# A nanobody at the strand and helix surface of YgiN

The site on the quinol monooxygenase YgiN from Nocardiopsis poses a mixed chemical problem. An exposed strand offers backbone groups for hydrogen bonding, while nearby helices present aromatic rings among charged side chains. A binder must cover the nonpolar surface without stranding the polar groups.

Target sequence: MSSESASPYEVTARIRCTDPARATETRTALDVLVRKTRTEPGCLEFSAHEEAEAPGEFLLWEVFADEAAFREHFDHEHTRSYVARGLTEVVEHWVTRPVTATRPGQA

Starting nanobody: QVQLQESGGGLVQAGGSLRLSCAASGNISDIYLMGWYRQAPGKERELVASIIMDGFANYADSVKGRFTISRDNAKNTVYLQMNSLKPEDTAVYYCAARPRLDGHIKYSDEKAYDYWGQGTQVTVSS

Numbering runs sequentially along each chain rather than by an antibody scheme. All structures and outcomes are computed, and none is measured in a laboratory. Each trial mutates the best design so far, called the parent. Initially, the binder's CDR3 loop pairs with target strand residues V91 to V95, while CDR1 and CDR2 lie against the helices.

1. Y32→N + I52→Y + L101→H makes the modelled interaction far weaker. In the parent, binder Y32 and L101 rest on target F70, and binder I52 on target F74. Polar replacements plausibly suit these rings poorly, but the variant has no reliable placement, and no mutation can be singled out.

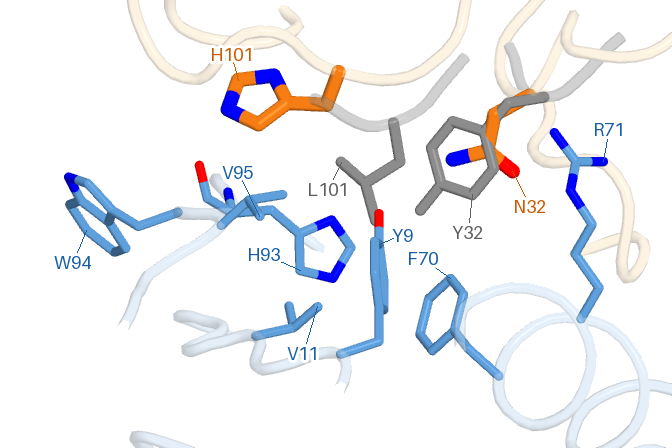
L101→H and Y32→N near target F70 and H93, overlaid on the parent's pose, with old side chains gray, new ones orange and target residues blue. Here and below, any dashes link polar atoms that lie close in one sampled model; the discussion ignores those that don't recur across predictions.

2. With D54→V + L101→K + Y107→W, the modelled interaction again weakens greatly, and the binder's position becomes uncertain. Lysine brings charge to the largely nonpolar site of binder L101. Tryptophan lacks the hydroxyl of binder Y107, which lies along target V90 to H93. Either could contribute, as could valine replacing D54 beside target F74.

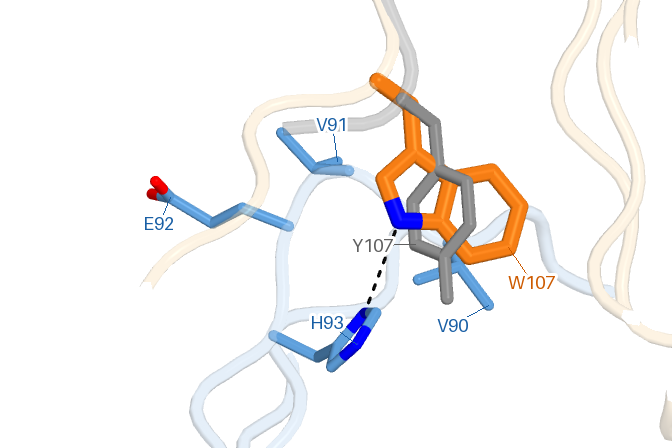
Y107→W beside target V90, V91, E92 and H93.

3. G55→S + A57→N strengthens the modelled interaction and becomes the parent. In CDR2, serine settles against target V83, which glycine only grazed, and binder M53 gains contact with target F74. N57 makes no persistent contact. Closer packing is a plausible cause, though neither mutation is tested alone.

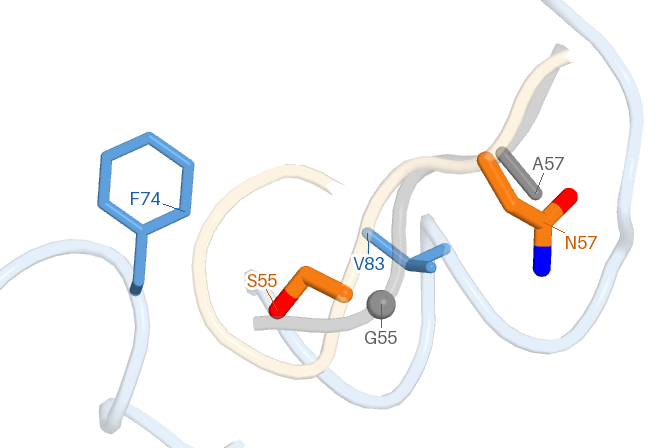
G55→S and A57→N with target F74 and V83.

4. The modelled interaction gets weaker with Y32→Q + P99→L + I105→Y. Glutamine gives up the tyrosine's packing on target F70 and its hydrogen bond to target H93. Leucine loses the backbone bond from binder P99 to target R71. Binder Y105 keeps its strand pairing and adds packing on target H93, apparently too little to compensate.

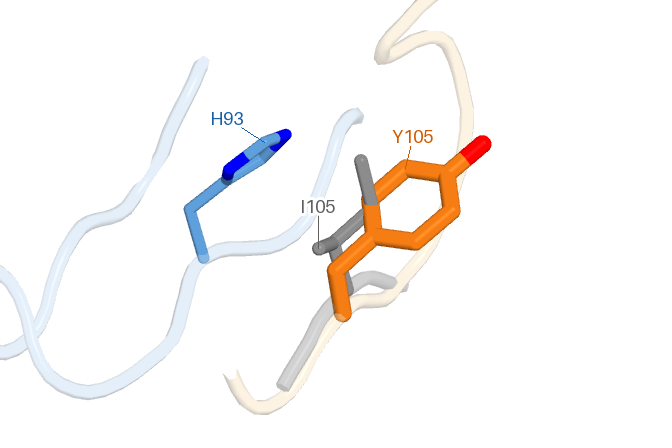
I105→Y beside target H93.

5. Y32→L + H104→F leaves the modelled interaction much weaker. Leucine meets target R71 instead of F70 and H93. Phenylalanine still lies on target W94 but cannot form the histidine's hydrogen bonds to target E92 and W94. Both positions lose polar contacts, so their shares remain unresolved.

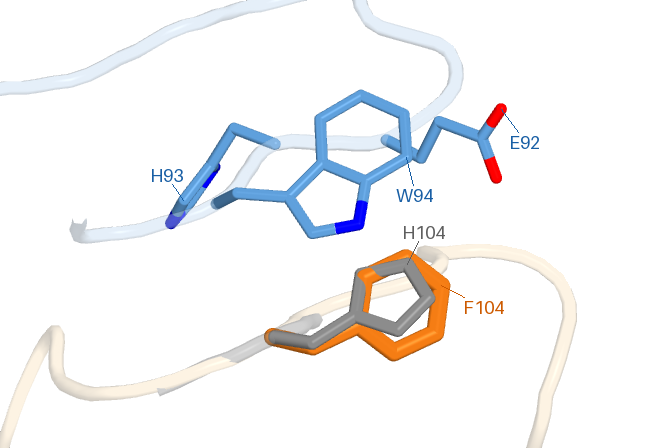
H104→F with target E92, H93 and W94.

6. L101→Y + I105→K weakens the modelled interaction sharply. Binder L101 sits among target V11, F70, H93 and V95, where tyrosine may be too bulky, and lysine adds charge to the paired strand. With no dependable pose for the variant, both explanations are conjecture.

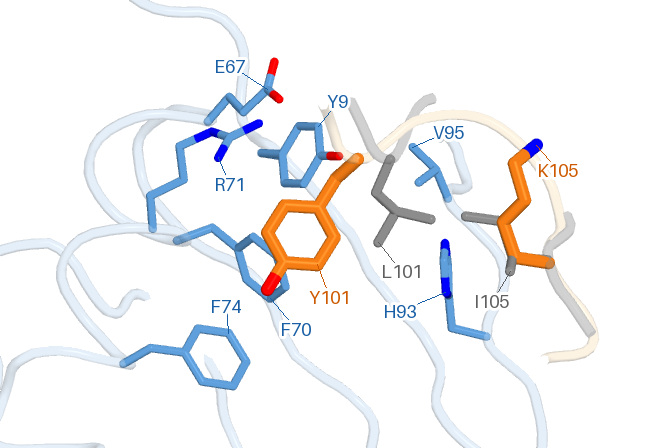
L101→Y and I105→K near target Y9, F70, H93 and V95.

7. After D102→A + G103→D + Y107→G, the modelled interaction is far weaker and no convincing pose emerges. Binder D102 has only marginal contacts, but G103 and Y107 pair through their backbones with target V95 and V91. Crowding the glycine position and deleting the tyrosine ring could each disturb that pairing.

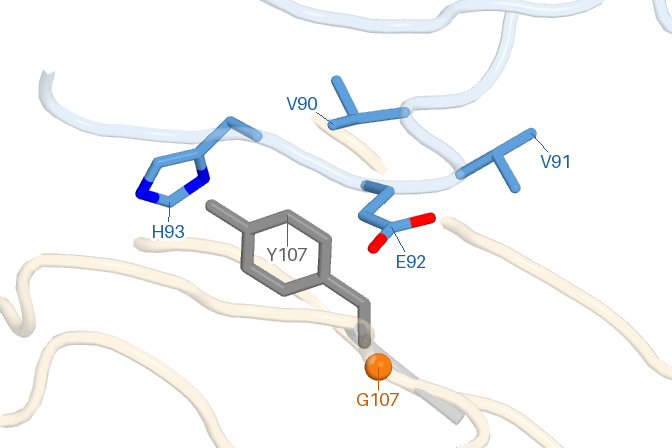
Y107→G beside target V90 to H93.

8. D54→Y + R100→S gives a weaker modelled interaction. Binder D54 loses its salt bridge to target R80, and binder R100 its bridge to target E67. Removing the aspartate also ends a like-charge approach to target D75, but the lost attractions appear to matter more.

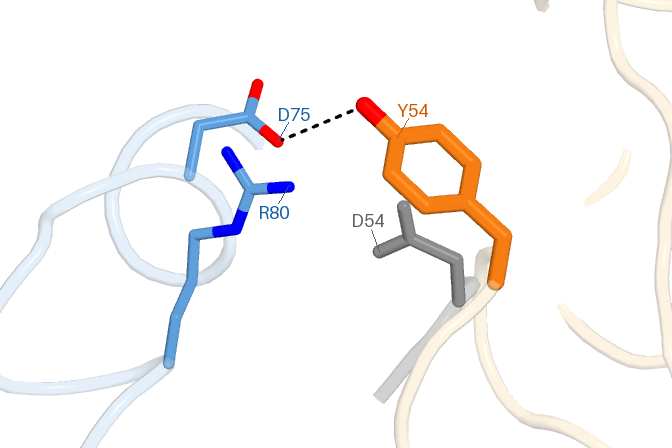
D54→Y near target D75 and R80.

9. L101→P makes the modelled interaction stronger, and this variant is the new parent. Leucine's backbone bonded to target Y9; proline's bonds to target H93, while its ring packs against target Y9, E67 and F70. Binder Y32 gains packing on target H93, and binder K75 forms a salt bridge with target D75. Proline restricts backbone rotation and may hold CDR3 in a shape that fits.

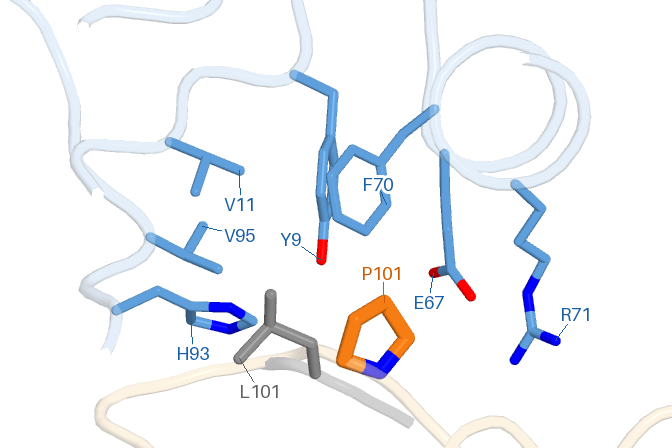
L101→P among target Y9, E67, F70 and H93.

10. The modelled interaction strengthens with Y32→F + N58→Y + I105→V, which is carried forward. Binder F32 and V105 preserve their predecessors' contacts, while Y58 lies against target E89, which asparagine scarcely reached. Binder N57 now bonds to the backbone of target V90, and binder F56 trades target F74 and Y82 for G86. The gain may come from this reseating of CDR2, but belongs to the set as a whole.

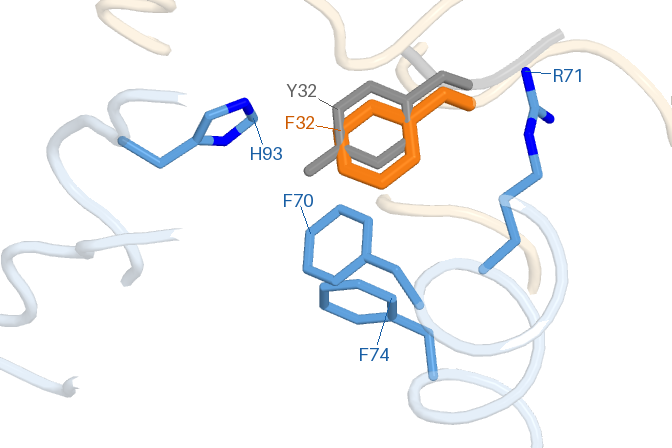
Y32→F with target F70, R71, F74 and H93.

11. G103→V alone makes the modelled interaction much weaker. The backbone bond to target V95 disappears, and valine turns up by target R80 and S81, in a different pose. A branched side chain probably cannot fit where glycine approaches the strand.

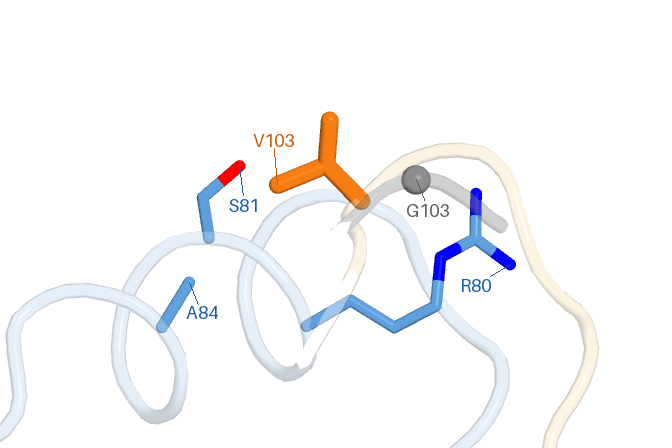
G103→V near target R80, S81 and A84, with the parent laid onto the new pose.

12. Under S55→D + F56→S + D102→N, the modelled interaction weakens greatly and the binder shifts. Binder S55 no longer packs on target V83, and binder F56 gives up target V83, A84 and G86. Position 102 had little contact to lose, so stripping the cover from this nonpolar patch is the likelier cause.

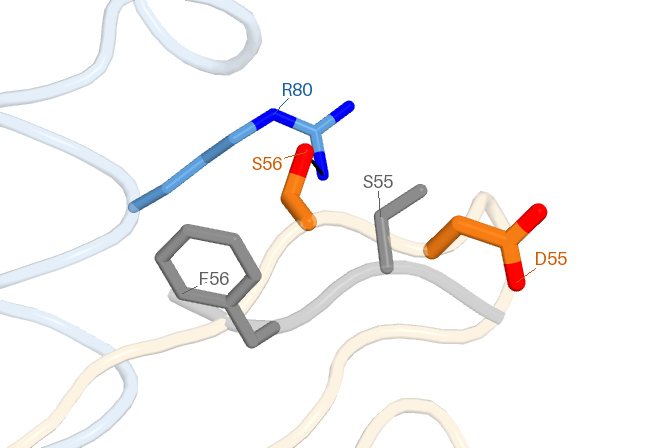
F56→S and S55→D near target R80, with the parent laid onto the new pose.

13. R100→H leaves the modelled interaction essentially unchanged, and the parent is retained. Histidine only brushes target E67 and R71, without arginine's salt bridge to E67. That bridge seems dispensable here, which hints that position 54 mattered more in trial 8, although the parent differs.

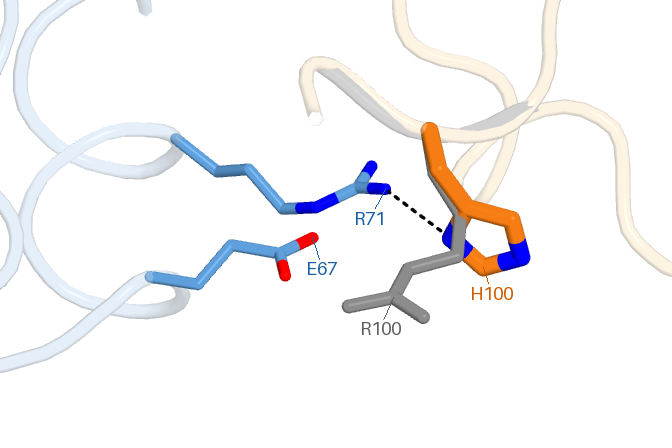
R100→H near target E67 and R71.

14. With F32→V, the modelled interaction becomes far weaker. The phenylalanine ring spans target F70, F74 and H93, whereas valine loses them all, and binder P99 loses its bond to target R71. This single mutation supports a need for an aromatic ring, consistent with the earlier losses involving asparagine, glutamine and leucine.

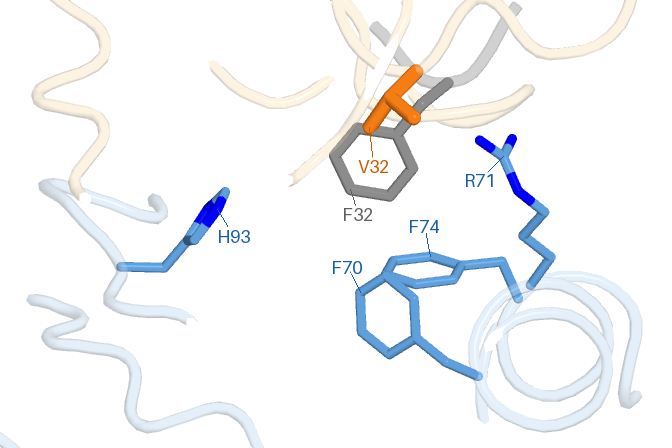
F32→V with target F70, R71, F74 and H93.

15. P101→M weakens the modelled interaction. Methionine restores leucine-like contacts, bonding through its backbone to target Y9 and reaching target V11, but binder P99 again loses target R71. Proline's shape and rigidity appear more useful than a longer nonpolar chain.

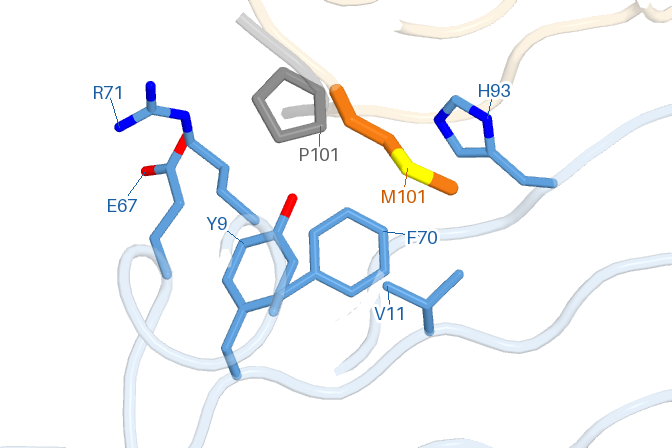
P101→M among target Y9, V11, F70 and H93.

16. A weaker modelled interaction follows I52→Y. Tyrosine touches target F74 and V90 just as isoleucine does, but binder F32 loses contact with target F74. The larger side chain may crowd its neighbour.

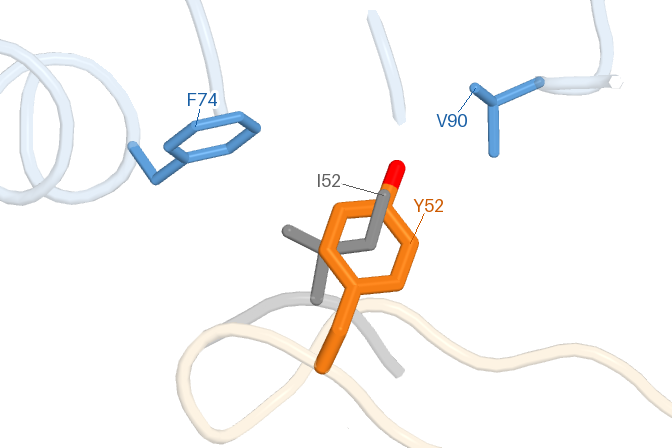
I52→Y beside target F74 and V90.

17. Y58→R + G103→A + H104→V makes the modelled interaction far weaker. Arginine still meets target E89 but approaches the like charge of target R16, and binder N57 lets go of target V90. Valine forfeits the histidine's hydrogen bonds to target E92 and W94. Alanine keeps the backbone bond to target V95, so its own cost is unclear.

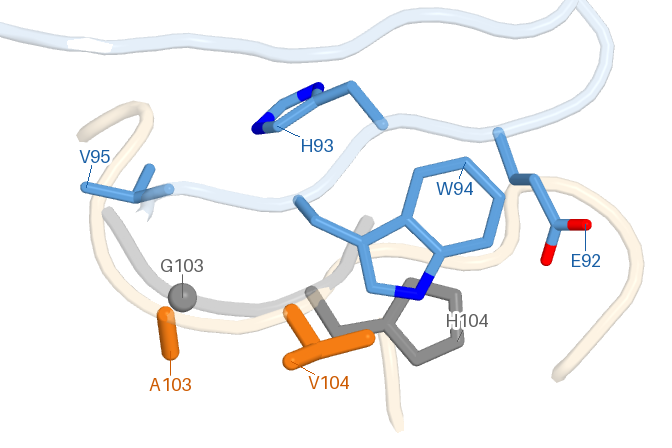
H104→V and G103→A along target E92 to V95.

18. On Y107→F, the modelled interaction gets weaker. The ring still packs along target V90 to H93, and the backbone still pairs with target V91. Only the hydrogen bond to target H93 is lost, which points to the hydroxyl as a real contributor in the model.

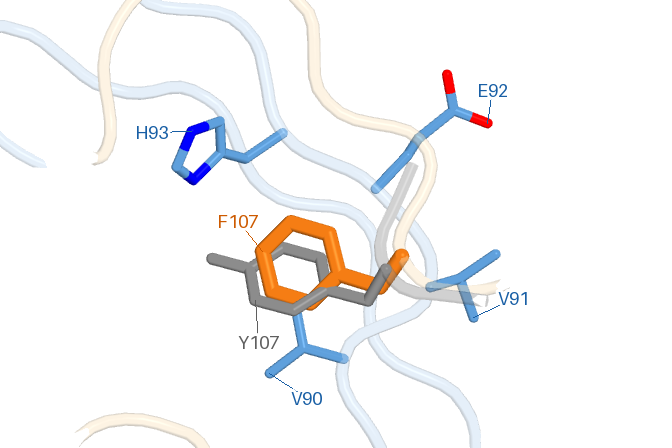
Y107→F beside target V90, V91, E92 and H93.

The best design is the product of trial 10, carrying Y32→F + G55→S + A57→N + N58→Y + L101→P + I105→V. Its modelled interaction is far stronger than the starting design's, and its interface is predicted with confidence.

Final nanobody: QVQLQESGGGLVQAGGSLRLSCAASGNISDIFLMGWYRQAPGKERELVASIIMDSFNYYADSVKGRFTISRDNAKNTVYLQMNSLKPEDTAVYYCAARPRPDGHVKYSDEKAYDYWGQGTQVTVSS

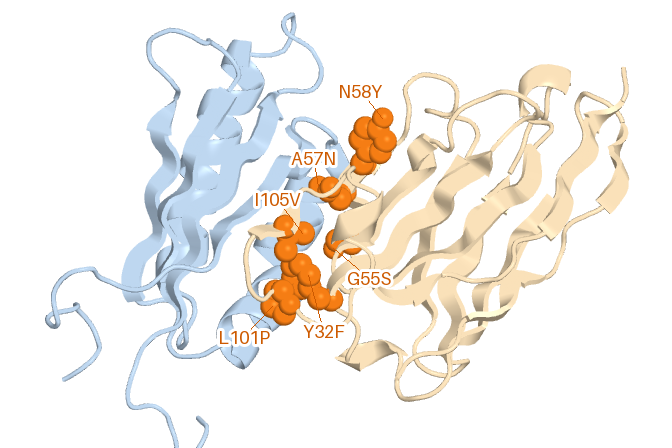
The final complex, with the target pale blue, the binder pale orange and side chains that differ from the start as orange spheres.

The predictions favor a CDR3 that pairs with the target strand through binder positions 103, 105 and 107. They prefer glycine at 103, proline at 101 and tyrosine, with its hydroxyl, at 107. Against target F70, F74 and H93, they favor an aromatic ring at binder position 32, with the more compact isoleucine beside it at 52.

Evidence from combined mutations is less certain. It supports binder H104 bonding to target E92 and W94, binder S55 and F56 covering target V83, binder Y58 on target E89, and binder D54 facing target R80. Binder position 100 can do without its salt bridge. The changes to avoid, on these predictions, are branching at 103, extra bulk at 52, loss of the ring at 32, and nonpolar replacements that remove hydrogen bonds to the strand.